The target is a WbuC cupin domain-containing metalloprotein from Rheinheimera: MLLDQALFTELLATAAQQPRRRTFLNLHQSFAEPVQRVVIAMQPDSYVPPHRHTESQQWELFVMLAGTVDFLQFDEAGTVTARWHLCAGSAVTSLELAPGQWHTVLARGPGAVFLEVKQGPFDPAQPRHFAPFAPTEQDAQASFFQQWLCAATVGDVSPTWQEIAG

The starting design is a 68-residue minibinder: SFMEEYKGSFDQDDVASFLAEMFKKFKKNPGSLSKDDLEDVLIAASLYPEYKEFFSGELKAVEKAKKK

The predicted pose of the binder on its target:
């Protein structure tokens, strides 16, 4: 299968029609595969709540295929510990995330497509964990928090979003 | 239902997270889940065939509870 511009354009158009403003294409055939591979297309208004996979040995690799993302990491208190700008065809296109890192991703510009490669097999009994310092996608404050993420820099502490009227 | 609207945007990680939350609530108090909630569990689990095998016991219990 070729991962080409026609595919990326199609996935971004599909993402625009999804309630969550993102879509995906699995390249692996089953949860049992030792390497899980997913193409993700995101619109800039898609809110991915800060999350992590299990703290055990599951690494994640992100490779930009089209457009730009900002990738953020957090400590346990919700302080931004890293922010990386990844752009397809630029000097910085890829990031490998060590196991157990609180992280999120923001699509910038008109949208982004990236490849996510994870250590498998995928264990359905060990789902991702969402950060307690951030709202869920269903919380009324999600858009407020997304705006904060857009401007946040290393050392900024996540806001007390629970006190913000939705 | 929620899952009928959103199932096209749920990847395998999303389903795992949703099922984990729903099974936690169901185990603590099966009556805490509405019939719509129970249906959403069954729809979510149907999105990837591996979930029926992996959570067969939990899903059978949900099916039984939905029929009441």

The site combines strand residues of the target, including F24, N26, Q36 and K118, with loops carrying R20, F31 and the stretch from F122 to F130. The binder meets it with helix 1, the following loop, helix 2 and the region around helix 4. All structures and binding outcomes here come from computation rather than measurement. Swaps are always in the binder, and each design is built on and compared with the best so far, which I call the template.

The first design is F10A/D13N/Y51R. The binder's loop residue F10 rests on target R20, D13 in helix 2 forms a salt bridge with target K118, and Y51 in helix 4 lies against target F31 and P124. This binder is predicted to stick far less well than the template, and it has no reliable docked arrangement. Removing a charge pair and two aromatic rings could all hurt, but the effects can't be separated.

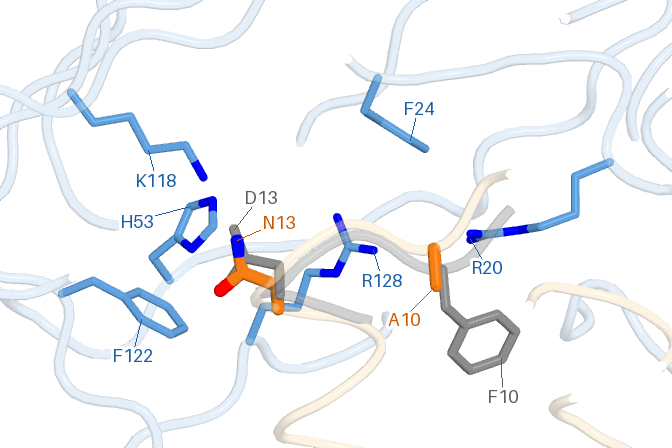
D13N and F10A near target R20, K118 and R128, with old side chains in gray, new ones in orange and target residues in blue. In every panel, a dashed line is a polar contact in that particular model; the description keeps to bonds found in a majority of the models.

Next comes E5L/F10E/Y51V. E5 in helix 1 only grazes target P19, while F10 and Y51 sit as before. The modelled complex is less stable. L5 finds target Q138, but E10 hardly reaches target R20, and V51 keeps F31 while losing P124. Reduced nonpolar coverage is a plausible cause, since valine is too short to span what the ring did.

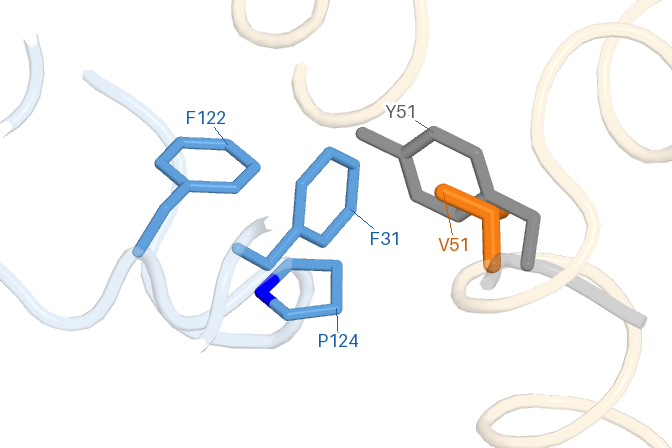
Y51V with target F31, F122 and P124.

S17D changes a helix 2 serine that just brushes target P127, R128 and F130. It is expected to leave affinity about where it was. The aspartate forms a salt bridge with R128, hydrogen-bonds to its backbone and touches F130, while binder A16 loses target P127. The cost of stripping water from a carboxylate may cancel the gain. The template stays.

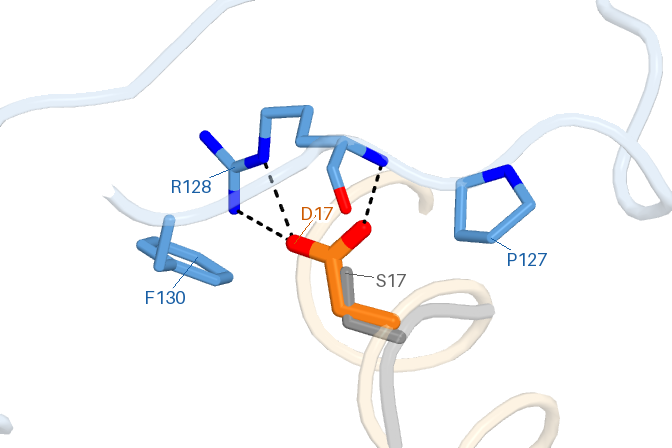
S17D beside target P127, R128 and F130.

F10L replaces the ring on target R20 with a branched aliphatic chain. The binder is predicted to hold on about as well as the template. Leucine still lies against R20, suggesting that this contact doesn't need an aromatic ring. The swap isn't kept.

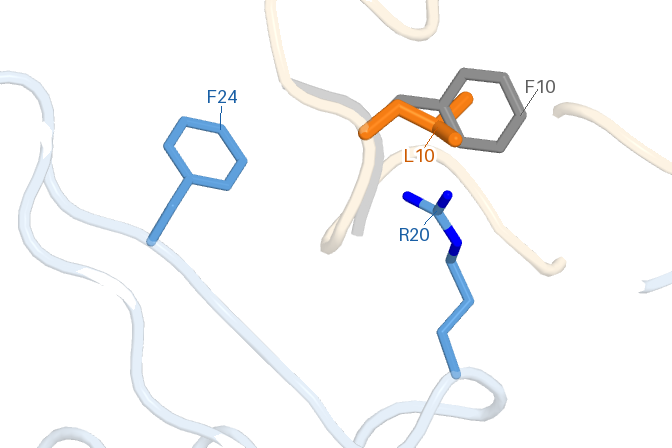
F10L with target R20 and F24.

Y48F takes the hydroxyl off a binder loop residue that leans on target F31. The computed complex is about equally stable. F48 retains F31 and also touches target F24, so the hydroxyl seems dispensable. Again the template is unchanged.

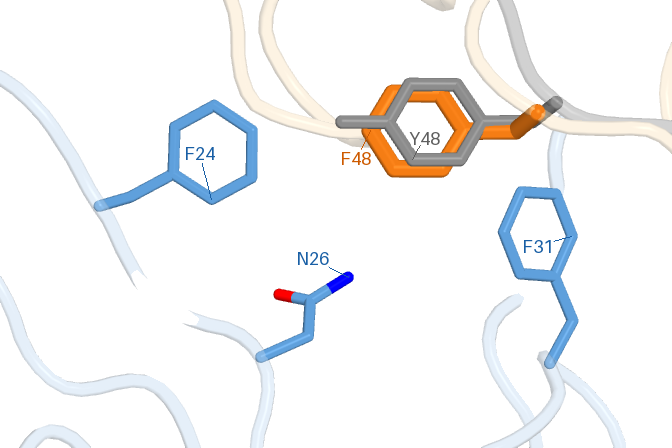
Y48F among target F24, N26 and F31.

In F2Y/D13E/E50K, the original F2 of helix 1 scarcely meets target Q138, and D13 pairs with target K118. E50 in helix 4 lies on target F31 and hydrogen-bonds to its backbone. The swaps are expected to lower affinity sharply, and the prediction settles on no clear binding mode. I suspect E50K, because lysine can't accept a backbone hydrogen bond as a carboxylate can, but this design doesn't isolate it.

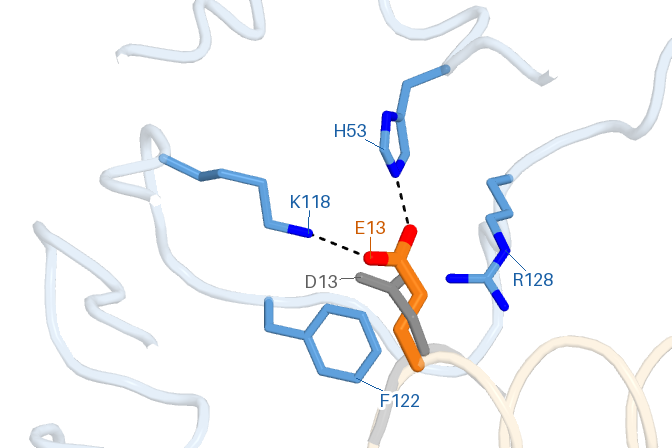
D13E near target H53, K118, F122 and R128.

F55L alters a helix 4 ring that sits against target P124. This binder is predicted to stick less well than the template. Leucine makes no consistent contact with the target. Aromatic faces stack well on proline, and the smaller side chain probably falls short of it.

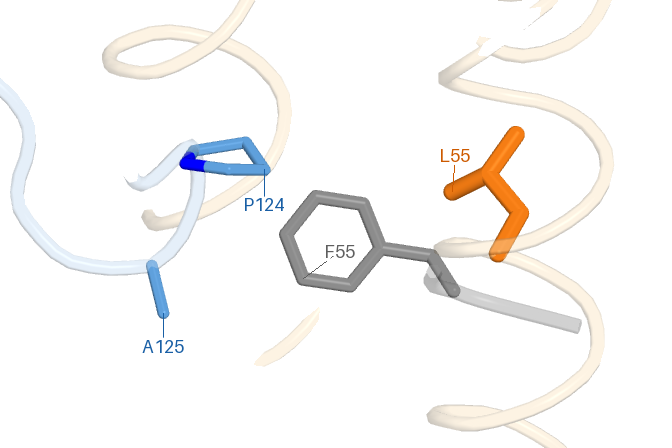
F55L with target P124 and A125.

Y6N swaps a helix 1 tyrosine that covers target P19 and R20. Predicted stability is essentially the same. N6 keeps only P19, while the backbone of binder G8 gains a hydrogen bond to target T23. Either that compensates or the ring contributes little. The template keeps Y6.

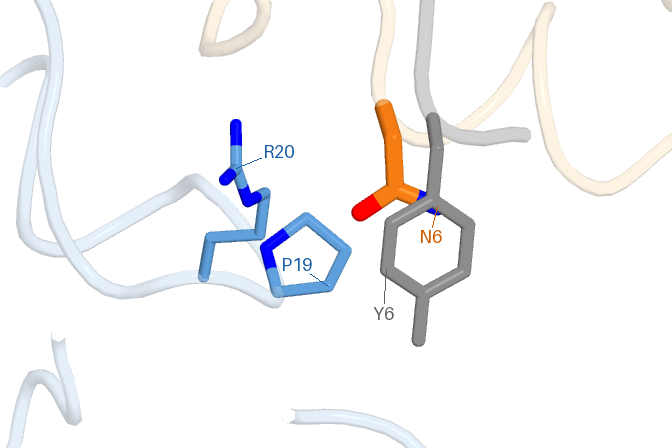
Y6N beside target P19 and R20.

F10L/D14S/E50Y combines the leucine seen earlier with changes to D14, which bridges target R20 and R128 from helix 2, and E50, the backbone partner of target F31. Expected affinity falls steeply. S14 still hydrogen-bonds to both arginines but has no charge to pair with them. Y50 touches target F31 and P124 without making the backbone bond. Since F10L alone is neutral, one or both of the lost carboxylates probably matter.

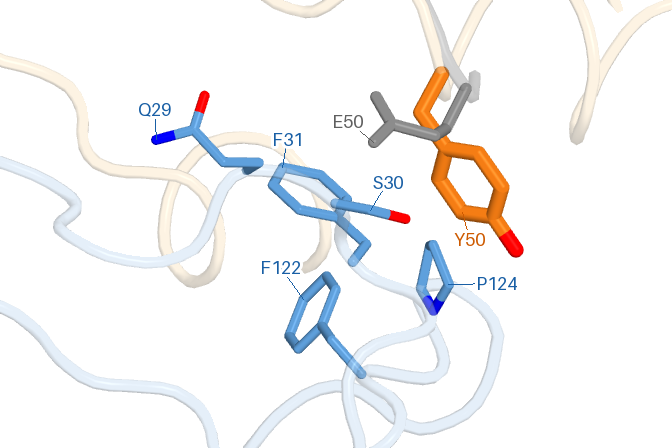
E50Y near target S30, F31, F122 and P124.

Then there is F10L/Q12S/S17D. Alongside the familiar F10 and S17, it changes Q12 in helix 2, which hydrogen-bonds to target N26, H28 and Q36. The binder is predicted to stick much more weakly. S12 still touches target F31 and F122 but makes none of those bonds, while L10 and D17 behave as before. Each of those two is neutral alone, which points to Q12S. Serine is presumably too short to replace the amide.

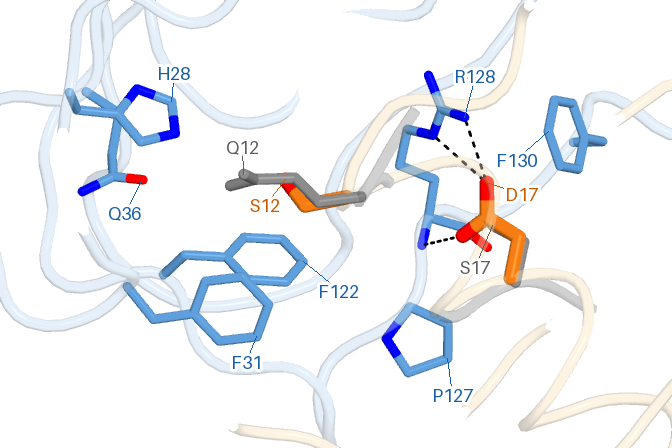
Q12S and S17D with target H28, F31, Q36, F122 and R128.

E50I puts a nonpolar side chain in place of the glutamate that bonds to the backbone of target F31. The complex is predicted to be far less stable, with no trustworthy placement of the binder. This lone swap shows that position 50 matters. Isoleucine can't make the side-chain hydrogen bond, and its loss could also explain the designs with lysine and tyrosine here.

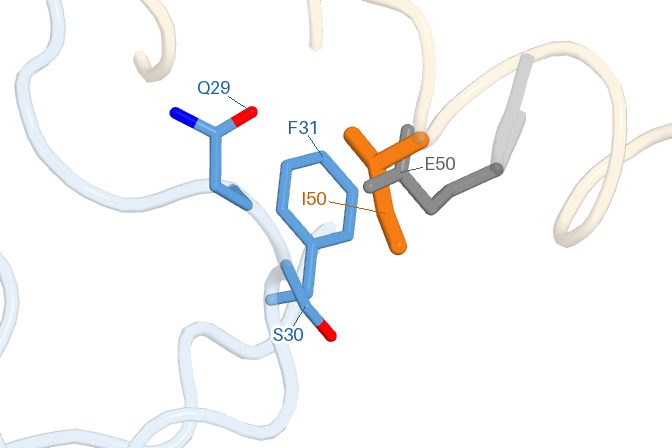
E50I beside target Q29, S30 and F31.

F2Y/Y48I/E50R changes the peripheral F2 and two of the binder residues that contact target F31. A large drop in affinity is expected, and the docking is again uncertain. Arginine is another side chain unable to stand in for the carboxylate at 50, though losing the ring at 48 may add to the damage.

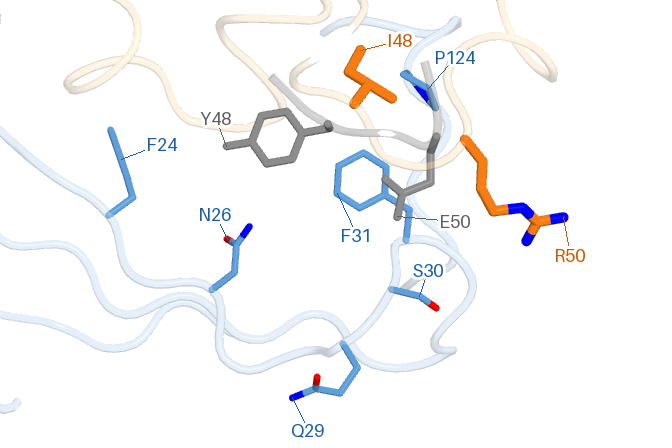
Y48I and E50R around target F24, N26, S30 and F31.

D11S changes the loop residue just before helix 2, which rests on target F24. This binder is predicted to stick better, and it becomes the new template. S11 still touches F24, while binder S9 and A16 actually lose some packing, so the contacts don't explain the gain. A small neutral group may simply sit more comfortably than a charge against the ring.

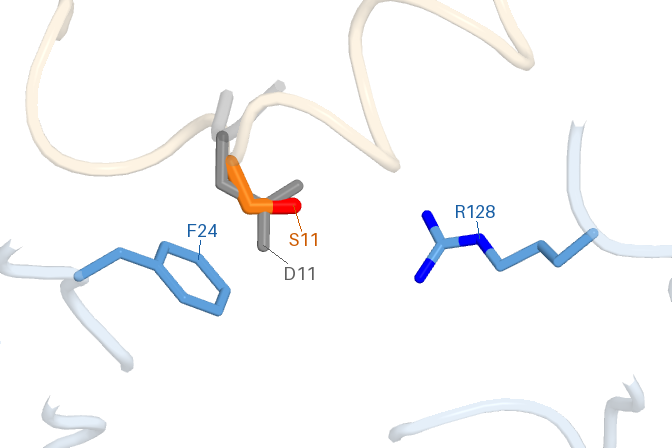
D11S with target F24 and R128.

On that template comes F10M/D13E/Y51F. F10 lies on target R20 and Y51 on target F31 and P124, while D13 pairs with target K118 and now sits near the like-charged E116. The modelled complex is more stable, so all three swaps carry forward. M10 keeps R20, and F51 adds target F122. E13 holds K118 and gains a hydrogen bond to target H53 and a salt bridge with R128. Its extra reach may help, although no swap can be credited alone. The result also supports the view that E50K, rather than D13E, hurt the earlier design containing both.

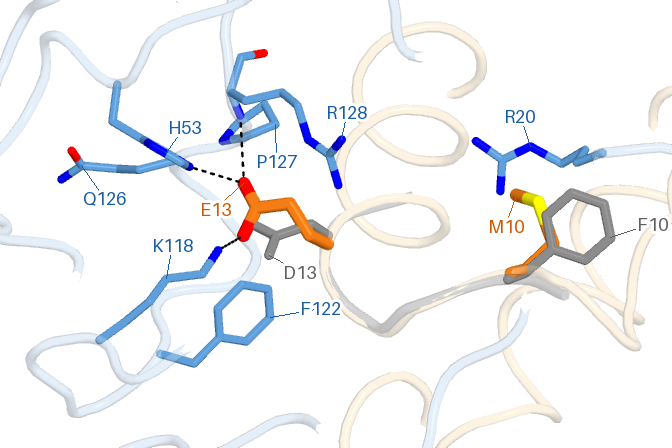
D13E and F10M near target R20, H53, K118, F122 and R128.

Y6I/D14E/F54V changes the tyrosine on target P19 and R20, the aspartate between target R20 and R128, and a helix 4 ring on target P124 and A125. It is expected to lower affinity. I6 keeps its partners, and V54 loses A125. E14 adds a salt bridge to target R22 but approaches the like-charged E137, and binder M10 comes off target R20. Repulsion or reduced packing could outweigh the new charge pair.

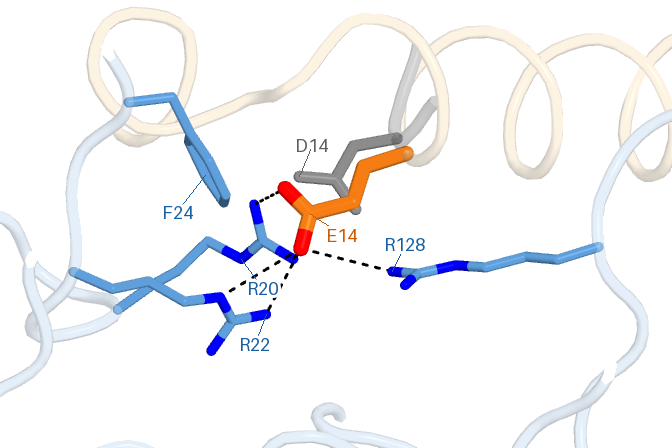
D14E among target R20, R22, F24 and R128.

In Y6R/F51Q/F54N, the outgoing residues are all aromatic: Y6 on target P19 and R20, F51 on target F31, F122 and P124, and F54 on target P124 and A125. The binder is predicted to stick far less well, and no convincing complex emerges. Polar amides probably make poor cover for the nonpolar patch around P124. An arginine near target R20 could also be repelled.

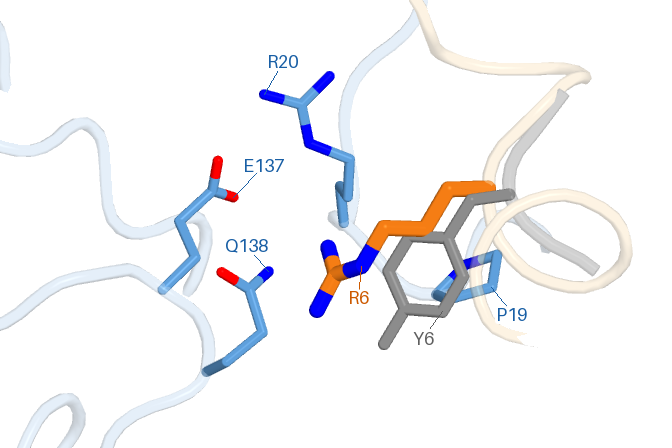
Y6R laid onto the earlier design's pose, with target P19, R20, E137 and Q138.

S17D/A20L/E50D changes the serine near target R128, a helix 2 alanine on target P127, and the glutamate on target S30 and F31. The computed complex is more stable, and this becomes the template. D17 again pairs with R128, while binder E13 gives up its own salt bridge there. L20 covers target A125 as well as P127. D50 preserves the bond to the F31 backbone, consistent with a carboxylate being what counts. S17D was neutral on the starting design, so the gain may come from the other swaps or from the combination.

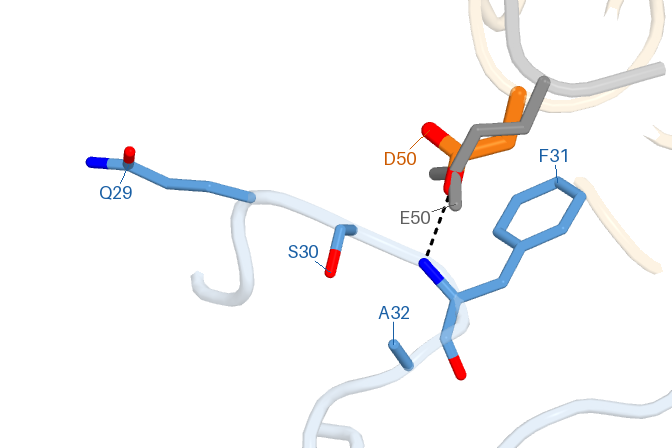
E50D with target Q29, S30, F31 and A32.

That last design is the best overall, carrying F10M/D11S/D13E/S17D/A20L/E50D/Y51F. Its interface is modelled with confidence, and it is predicted to bind far better than the starting design: SFMEEYKGSMSQEDVADFLLEMFKKFKKNPGSLSKDDLEDVLIAASLYPDFKEFFSGELKAVEKAKKK

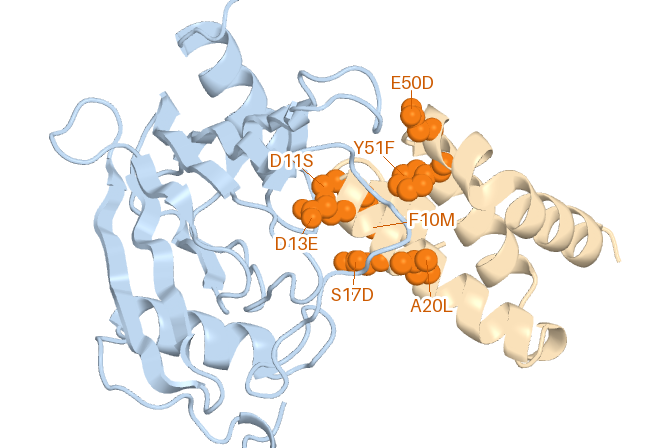
The whole final complex, with the target in pale blue, the binder in pale orange and side chains that differ from the start as orange spheres.

For this target, the predictions favor well-placed polar anchors beside an aromatic patch. Binder position 50 wants a carboxylate, E or D, for the backbone of target F31. Position 12 favors glutamine, which reaches target N26, H28 and Q36. Acids at 13 and 14 suit target K118, R20 and R128, with E13 and D14 the best pairing seen, though only tested alongside other swaps. Aromatic rings at 51, 54 and 55 cover the surface around target F31 and P124.

Elsewhere, the predictions prefer serine to aspartate at 11, accommodate leucine at 20 and aspartate at 17, and accept F, L or M at 10, Y or F at 48, and even asparagine at 6. They argue against basic or nonpolar residues at 50, shortening Q12, neutralizing the helix 2 acids, and shrinking the helix 4 rings or making them polar. An added salt bridge is not enough by itself to promise tighter predicted binding.